The target was a bacterial protein containing a winged helix DNA-binding domain. An antibody Fv was modelled against a site made up of helical surfaces together with neighbouring strands and loops.

Target sequence: MPKSSKDLLEFWEEQMKLSHTSSNYFFRKSPSHYHMMLIVMHSYKKSENLSVEELKTRLFKTSRPKSALMIKEACEKNFFSLEKKGKDHRKKYVVPTQGFIEEFSNYLTTLKSLSF

Starting Fv: VH: EVQLLESGGGLVQPGGSLRLSCAASGFTFSDFNMSWVRQAPGKGLEWVSSINKNGSQTYYADSVKGRFTISRDNSKNTLYLQMNSLRAEDTAVYYCARLSDRYGDSEEPESVWGQGTTVTVSS VL: QAVLTQPASLSASPGASASLTCTLRSGINLDYAYIYWYQQKPGSPPQYLLRYQSDSHKQQGSGVPSRFSGSKDASANAGILLISGLQSEDEADYYCMILHDWKWVFGGGTKLTVL

Computed backbone of the complex, before any changes:
């Protein structure tokens, strides 16, 4: 059945429940944070490597220094991890951690339950 | 060679305190989240606590929250567990473990366990 | 309800296969779960065997024979550890583990007997 603005409001409020360890708040601090989450999770789903340098250039309307700080903070909060692959130790790849993958799966399940 | 070596176990009375240490070698300790896991005599494995690589995030089983404190010193490659207000049900072998939550297929950080240190809480 | 449920024991003959189940509590997403498997023999710490989320996201532990493999049974909401070509040294306790709500959770363990 069609959903009302009330259903959307309740969905947003549930996603924003306060928690210092919750990724929901962190990835909704700005449009750039949300965009970063989607890029990383899409690369994960496609089993594609996403380098730190690539991610820094893809965030719309976000400077490279700010993008670097956002990635660093996500890693410090244990939402993302940086991995080395192959022989080039200088090239790092961004991957989600298992804790964040679980939180993202809960987000997707809730989103699917809405009738859009 | 990746190695984890626990120490600091012993016999303690209920209400007492004990501090466990885990010396890590053979890997870049500061790159990994670390954990404590315990096993009571004749029982299964129970996760106790975890700490992320820079120490900014800590996690506890409900059974120990408020009584145990996990910490790490990356300059000494050492993990700690401060155990206060000990109870008989805390009697167990305590393992230091790298229970890697990293995603990766090739140069993957496997789970690594120490040999354990025994804590006995009895009057 | 326990987060992970394993049968307490399982027996199988040498050369046969054993299928060890790890059932997730209702409401935990099996598809996204990364299920870890450990072997423990008496008097020894647990030893890592493998982890499995999907055929695209898995890892075999170093030195773990290929006769150990992971999979999932969606109809049972369960992870599966398959041990084929059973040998007497496979007799051990087997634990599954997941990360749930930022906490590691072990199953109760299955004692595998090889007769």
């Amino acid at each position: 059945m069609p959903k009302s603005s009330k259903d959307l409001l309740e969905f947003w409020e549930e996603q924003m429940k306060l928690s210092h360890t919750s990724s929901n708040y962190f990835f909704r601090k700005s449009p750039s944070h949300y965009h970063m989450m989607l890029i990383v999770m899409h690369s994960y789903k496609k089993s594609e490597n996403l380098s730190v340098e690539e991610l820094k250039t893809r965030l719309f309307k976000t400077s490279r220094p700010k993008s670097a700080l956002m990635i660093k903070e996500a890693c410090e909060k244990n939402f993302f991890s940086l991995e080395k692959k192959g022989k080039d130790h200088r090239k790092k790849y961004v991957v989600p951690t298992q804790g964040f993958i679980e939180e993202f799966s809960n987000y997707l399940t809730t989103l699917k339950s809405l009738s859009f | 060679e990746v190695q984890l070596l626990e120490s600091g176990g012993g016999l303690v009375q209920p209400g007492g305190s004990l501090r466990l240490s885990c010396a890590a070698s053979g890997f870049t300790f500061s790159d990994f989240n670390m954990s404590w896991v315990r096993q009571a005599p004749g029982k299964g494995l129970e996760w106790v606590s975890s700490i992320n690589k820079n120490g900014s995030q800590t996690y506890y089983a409900d059974s120990v929250k408020g009584r145990f404190t996990i910490s790490r010193d990356n300059s000494k490659n050492t993990l700690y567990l401060q155990m206060n207000s000990l109870r008989a049900e805390d009697t167990a072998v305590y393992y230091c473990a790298r229970l890697s939550d990293r995603y990766g297929d090739s140069e993957e950080p496997e789970s690594v366990w120490g040999q354990g240190t025994t804590v006995t809480v009895s009057s | 309800q326990a987060v992970l449920t394993q049968p307490a024991s399982l027996s199988a003959s040498p050369g046969a296969s054993a299928s060890l189940t790890c059932t997730l509590r209702s409401g935990i997403n099996l598809d996204y779960a990364y299920i870890y498997w450990y072997q423990q023999k008496p008097g020894s710490p647990p030893q890592y065997l493998l982890r499995y989320q999907s055929d695209s996201h898995k890892q075999q532990g170093s030195g773990v024979p290929s006769r150990f493999s992971g999979s999932k049974d969606a109809s049972a909401n369960a992870g599966i550890l398959l041990i084929s070509g059973l040998q007497s040294e496979d007799e051990a306790d087997y634990y599954c583990m997941i990360l749930h709500d930022w906490k590691w959770v072990f199953g109760g363990g299955t004692k595998l007997t090889v007769l």

All structures and binding effects were computed, not measured. Residues are numbered sequentially along each chain, rather than by an antibody scheme. Each candidate was made from, and compared with, the best design so far, termed the reference.

In the starting model, heavy-chain CDR-H1 and CDR-H2 met target E76, K77 and N78, while CDR-H3 lay against target Y44 and V95. The light chain mainly covered the target helix carrying Q98 to S105.

Heavy-chain N33E, in CDR-H1, sent computed binding sharply down. The asparagine had hydrogen-bonded to target N78, whereas the glutamate candidate could not be placed reliably on the target. Glutamate is longer, negatively charged and unable to donate a side-chain hydrogen bond, any of which may have spoiled this pairing.

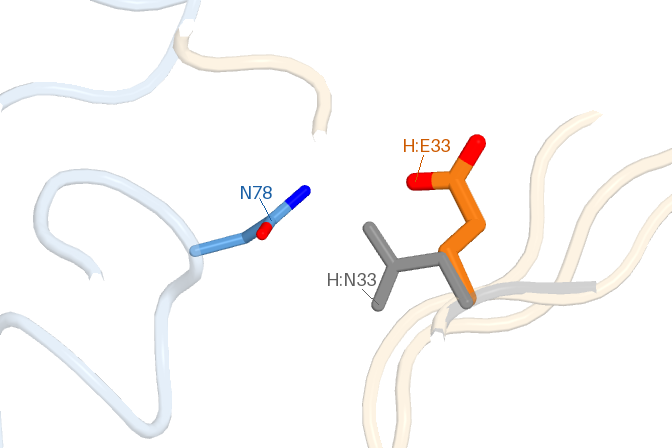
Heavy-chain N33E overlaid on the reference pose near target N78, with the old side chain in gray, the new one in orange and the target in blue. Here and below, any dashes link polar atoms that lie close in one sampled model; some don't hold up in repeat predictions, and the text doesn't count them.

Computed binding also fell steeply with heavy-chain Y59L, in CDR-H2. The tyrosine had only grazed target N78, and the candidate gave no dependable model of the complex. So marginal a contact did not explain so large a loss.

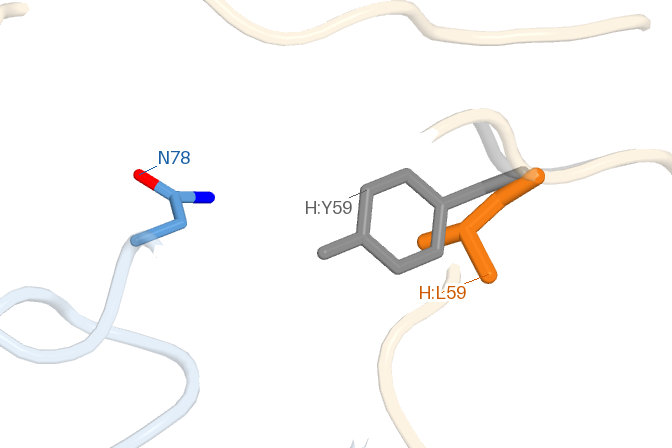
Heavy-chain Y59L overlaid on the reference pose, beside target N78.

The light-chain framework mutation R51N lowered computed binding greatly. The arginine had made no consistent contact with the target, and the candidate's placement was uncertain, leaving the cause unresolved.

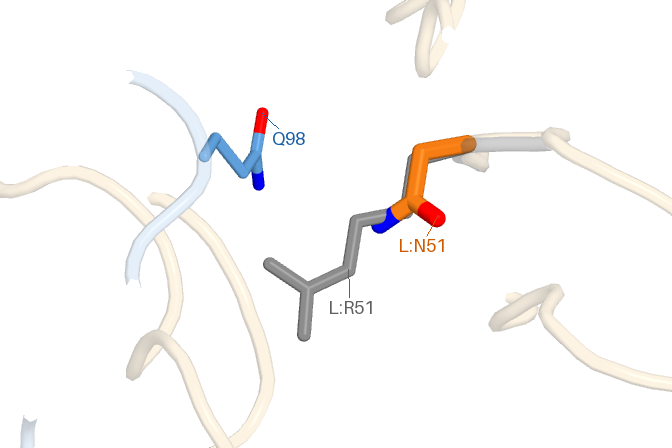
Light-chain R51N superimposed on the reference pose, with target Q98.

With light-chain Y36D, in CDR-L1, computed binding went far down. The tyrosine had both rested against target Q98 and hydrogen-bonded to it, while no reliable arrangement emerged for aspartate. A short, charged side chain probably could replace neither the ring's surface nor the hydroxyl's reach.

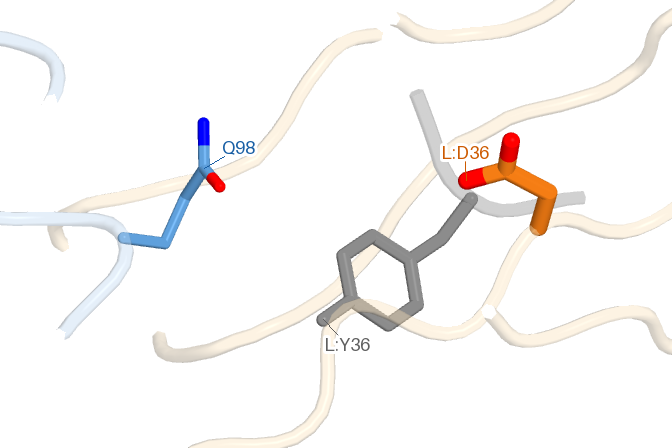
Light-chain Y36D beside target Q98.

Heavy-chain Y103V, in CDR-H3, raised computed binding substantially. Tyrosine had lain against target Y44 and V95; valine kept both contacts and added target P96 and I101. The smaller residue thus touched more of the target, suggesting that a compact, branched side chain settled into this largely hydrophobic patch better than an aromatic ring. This candidate became the reference.

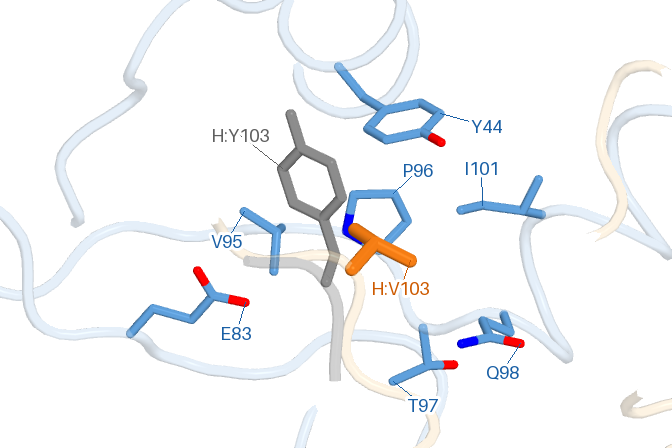
Heavy-chain Y103V among target Y44, V95, P96 and I101.

Light-chain W102Y, in CDR-L3, brought computed binding down. Tryptophan had contacted target F79, G99, F100 and E103 and hydrogen-bonded to the last. Tyrosine retained that bond and the packing against G99 and E103 but lost both phenylalanines, and heavy-chain D101 no longer packed against target Q98. The hydrogen bond was apparently insufficient without the broad indole surface.

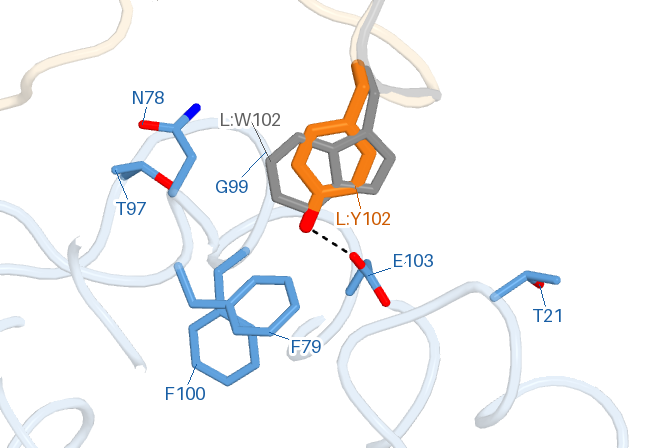
Light-chain W102Y with target F79, G99, F100 and E103.

Computed binding went up with heavy-chain D105P, in CDR-H3. Aspartate had scarcely reached target K85, whereas proline nestled against target N49, K85 and Y93. New hydrogen bonds joined heavy-chain Y59 to target N78 and heavy-chain S106 to target E83. Heavy-chain D101 lost its bond to target N78 and exchanged one backbone hydrogen bond to target Q98 for another. Proline may have helped both by supplying nonpolar surface and by restricting the loop's shape. The mutation was carried forward alongside heavy-chain Y103V.

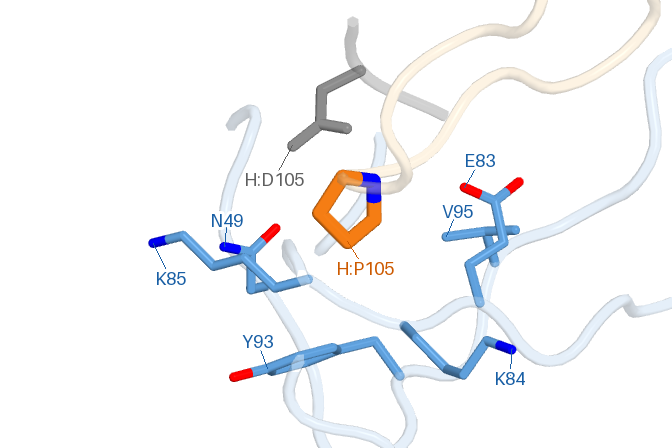
Heavy-chain D105P near target N49, E83, K85 and Y93.

Heavy-chain V103F caused a large drop in computed binding. In the reference, valine touched target Y44, V95, Q98 and I101; with phenylalanine, the complex could not be modelled with confidence. Since both tyrosine and phenylalanine fared much worse than valine, aromatic bulk was a likelier obstacle than the tyrosine hydroxyl.

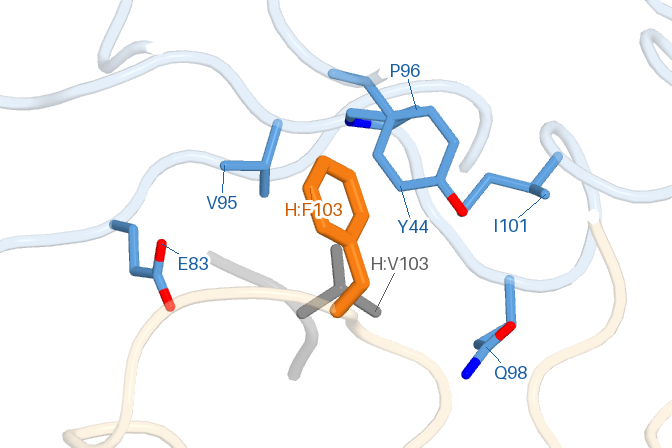
Heavy-chain V103F among target Y44, V95, Q98 and I101.

For light-chain W102N, computed binding went down. Tryptophan had spanned target N78, F79, G99, F100 and E103, but asparagine merely brushed G99. Heavy-chain S56 and Y59 also lost their hydrogen bonds to target E76 and N78, and heavy-chain R102 lost contact with target E83. New contacts from light-chain Y32 to target K45 and L108, and from light-chain H57 to the target Y44 backbone, evidently did not compensate.

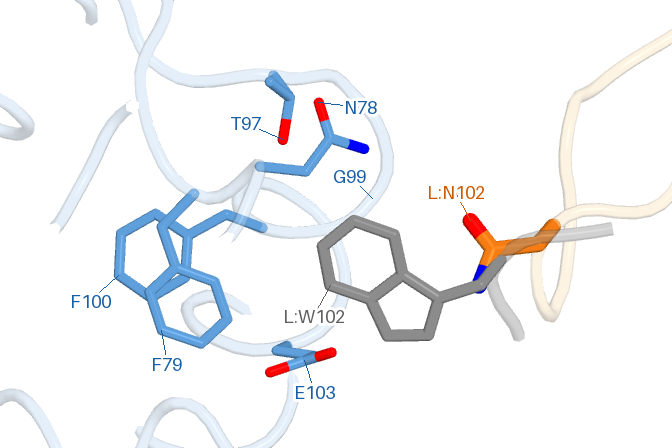
Light-chain W102N with target N78, F79, G99, F100 and E103.

Light-chain W102Q drove computed binding far down. Glutamine made only glancing contact with target G99, E102 and E103, and the same three heavy-chain contacts disappeared. Neither amide reproduced the indole's packing or its hydrogen bond, although the contacts did not clearly show why glutamine cost more than asparagine.

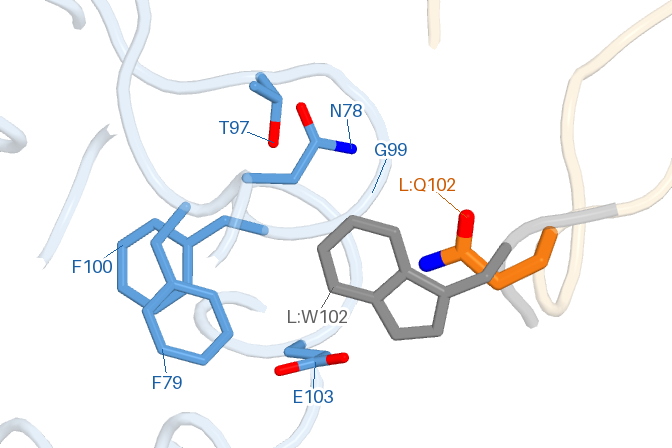
Light-chain W102Q beside target F79, G99, F100 and E103.

A steep fall in computed binding followed heavy-chain Q57D, in CDR-H2. Glutamine had leaned against target K77, and the aspartate candidate had no trustworthy placement. An acid beside a lysine might seem favorable, but the shorter side chain may have lost that packing or been repelled by the adjacent target E76.

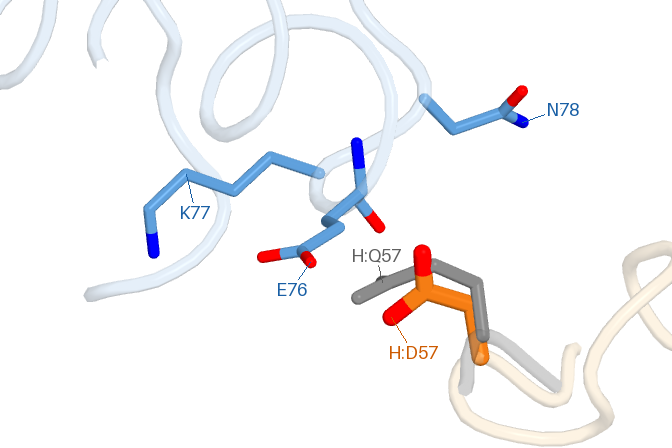
Heavy-chain Q57D overlaid on the reference pose, with target E76, K77 and N78.

Light-chain H57R, in CDR-L2, moved computed binding up. Histidine had simply rested on target Y44. Arginine kept this contact and added hydrogen bonds to the Y44 backbone and to target S47, plausibly because of its longer reach and multiple donors. The gain came despite the loss of a bond from heavy-chain S106 to the target K84 backbone and of packing between light-chain Y36 and target Q98. The mutation joined the reference.

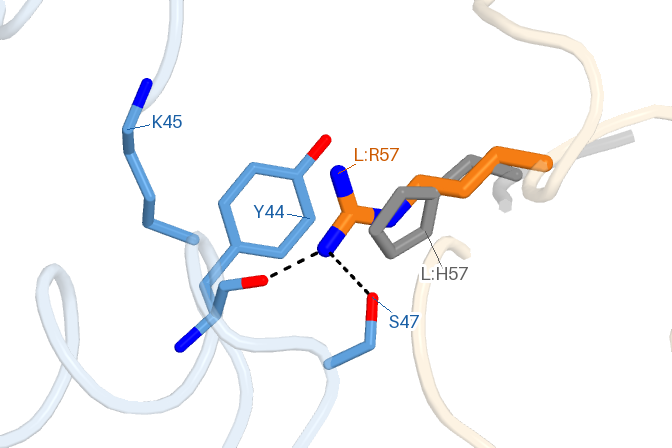
Light-chain H57R near target Y44, K45 and S47.

Heavy-chain Y59R left computed binding essentially unchanged. The tyrosine's hydrogen bond to target N78 was lost, and arginine found no lasting partner. Heavy-chain S56 and Q57 also gave up their contacts with target E76 and K77. The bond to N78 therefore seemed dispensable here. Why arginine was tolerated when leucine, in an earlier background, was not remained unclear. Tyrosine was retained.

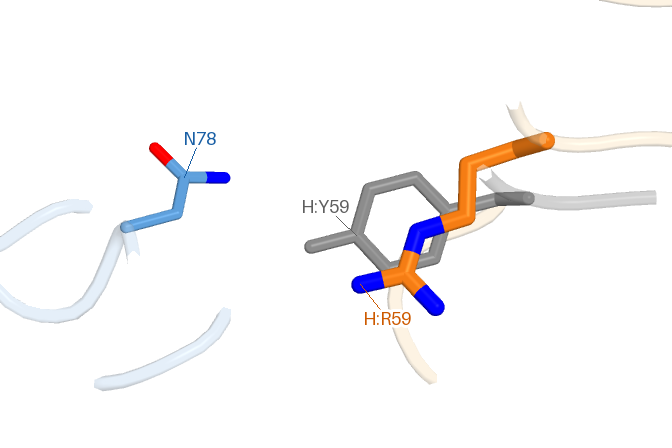
Heavy-chain Y59R beside target N78.

Computed binding held steady with light-chain Y32F, in CDR-L1. Both rings lay against target I101 and S105, implying that the hydroxyl contributed little. The reference was kept.

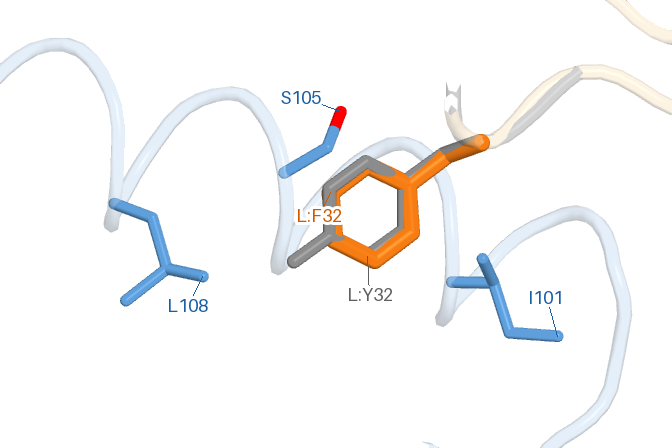
Light-chain Y32F with target I101, S105 and L108.

Light-chain R57V took computed binding down. Valine made no persistent target contact, forfeiting the packing against target Y44 and the hydrogen bonds to its backbone and to target S47. Heavy-chain contacts with target N78 and E83 were lost as well. Together with the histidine result, this suggested that the position rewarded length and hydrogen-bond donors.

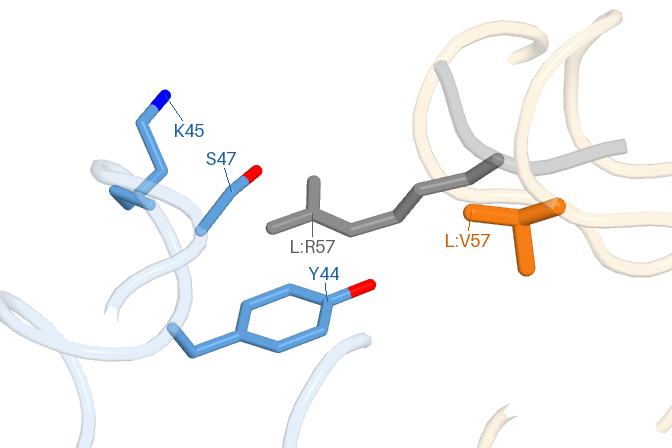
Light-chain R57V near target Y44, K45 and S47.

With light-chain R51H, computed binding stayed about level. Arginine had only skimmed target Q98, and histidine had no regular target partner. Elsewhere, heavy-chain V103 and S106 and light-chain Y36 regained contacts with target P96, K84 and Q98, respectively, without net benefit. Because histidine was tolerated and asparagine earlier was not, this framework position may need a larger side chain to support neighbouring loops. The mutation was not adopted.

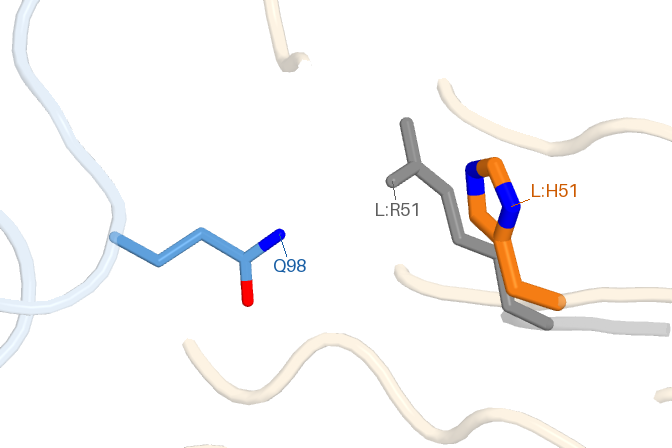
Light-chain R51H beside target Q98.

The best design of the series combined heavy-chain Y103V/D105P with light-chain H57R. Its computed binding was far above that of the start, and its interface was predicted with confidence.

Final Fv: VH: EVQLLESGGGLVQPGGSLRLSCAASGFTFSDFNMSWVRQAPGKGLEWVSSINKNGSQTYYADSVKGRFTISRDNSKNTLYLQMNSLRAEDTAVYYCARLSDRVGPSEEPESVWGQGTTVTVSS VL: QAVLTQPASLSASPGASASLTCTLRSGINLDYAYIYWYQQKPGSPPQYLLRYQSDSRKQQGSGVPSRFSGSKDASANAGILLISGLQSEDEADYYCMILHDWKWVFGGGTKLTVL

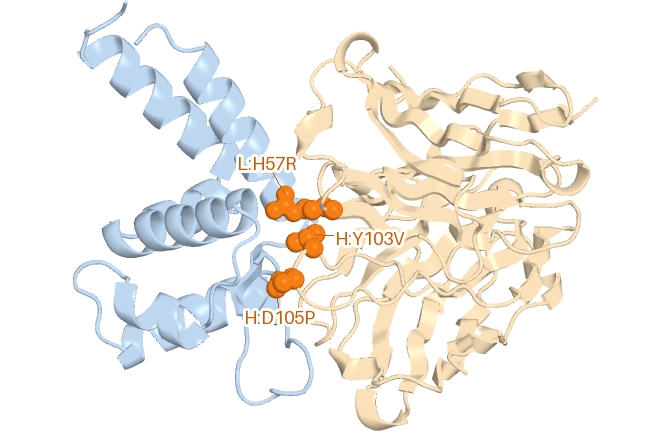
The whole final complex, with the target in pale blue, the Fv in pale orange and the side chains that differ from the start as orange spheres.

Overall, the predictions favored a compact hydrophobic residue, valine, at heavy-chain 103 against target Y44, Q98 and I101, and proline at heavy-chain 105 beside target N49, with the flanking loop hydrogen-bonded to target E83. They favored a long hydrogen-bond donor, arginine, at light-chain 57 to reach target Y44 and S47, and tryptophan at light-chain 102 to cover target F79 and F100 while bonding to E103. They also supported keeping light-chain Y36 against target Q98 and neutral amides at heavy-chain 33 and 57.

There was latitude for tyrosine or phenylalanine at light-chain 32, arginine or histidine at light-chain 51, and tyrosine or arginine at heavy-chain 59. The predictions disfavored aromatic rings at heavy-chain 103, smaller replacements for light-chain W102, valine at light-chain 57, and the acidic residues tried at heavy-chain 33 and 57 and light-chain 36. They also weighed heavily against leucine at heavy-chain 59 and asparagine at light-chain 51, so sparse target contact did not mean that a position was free to change.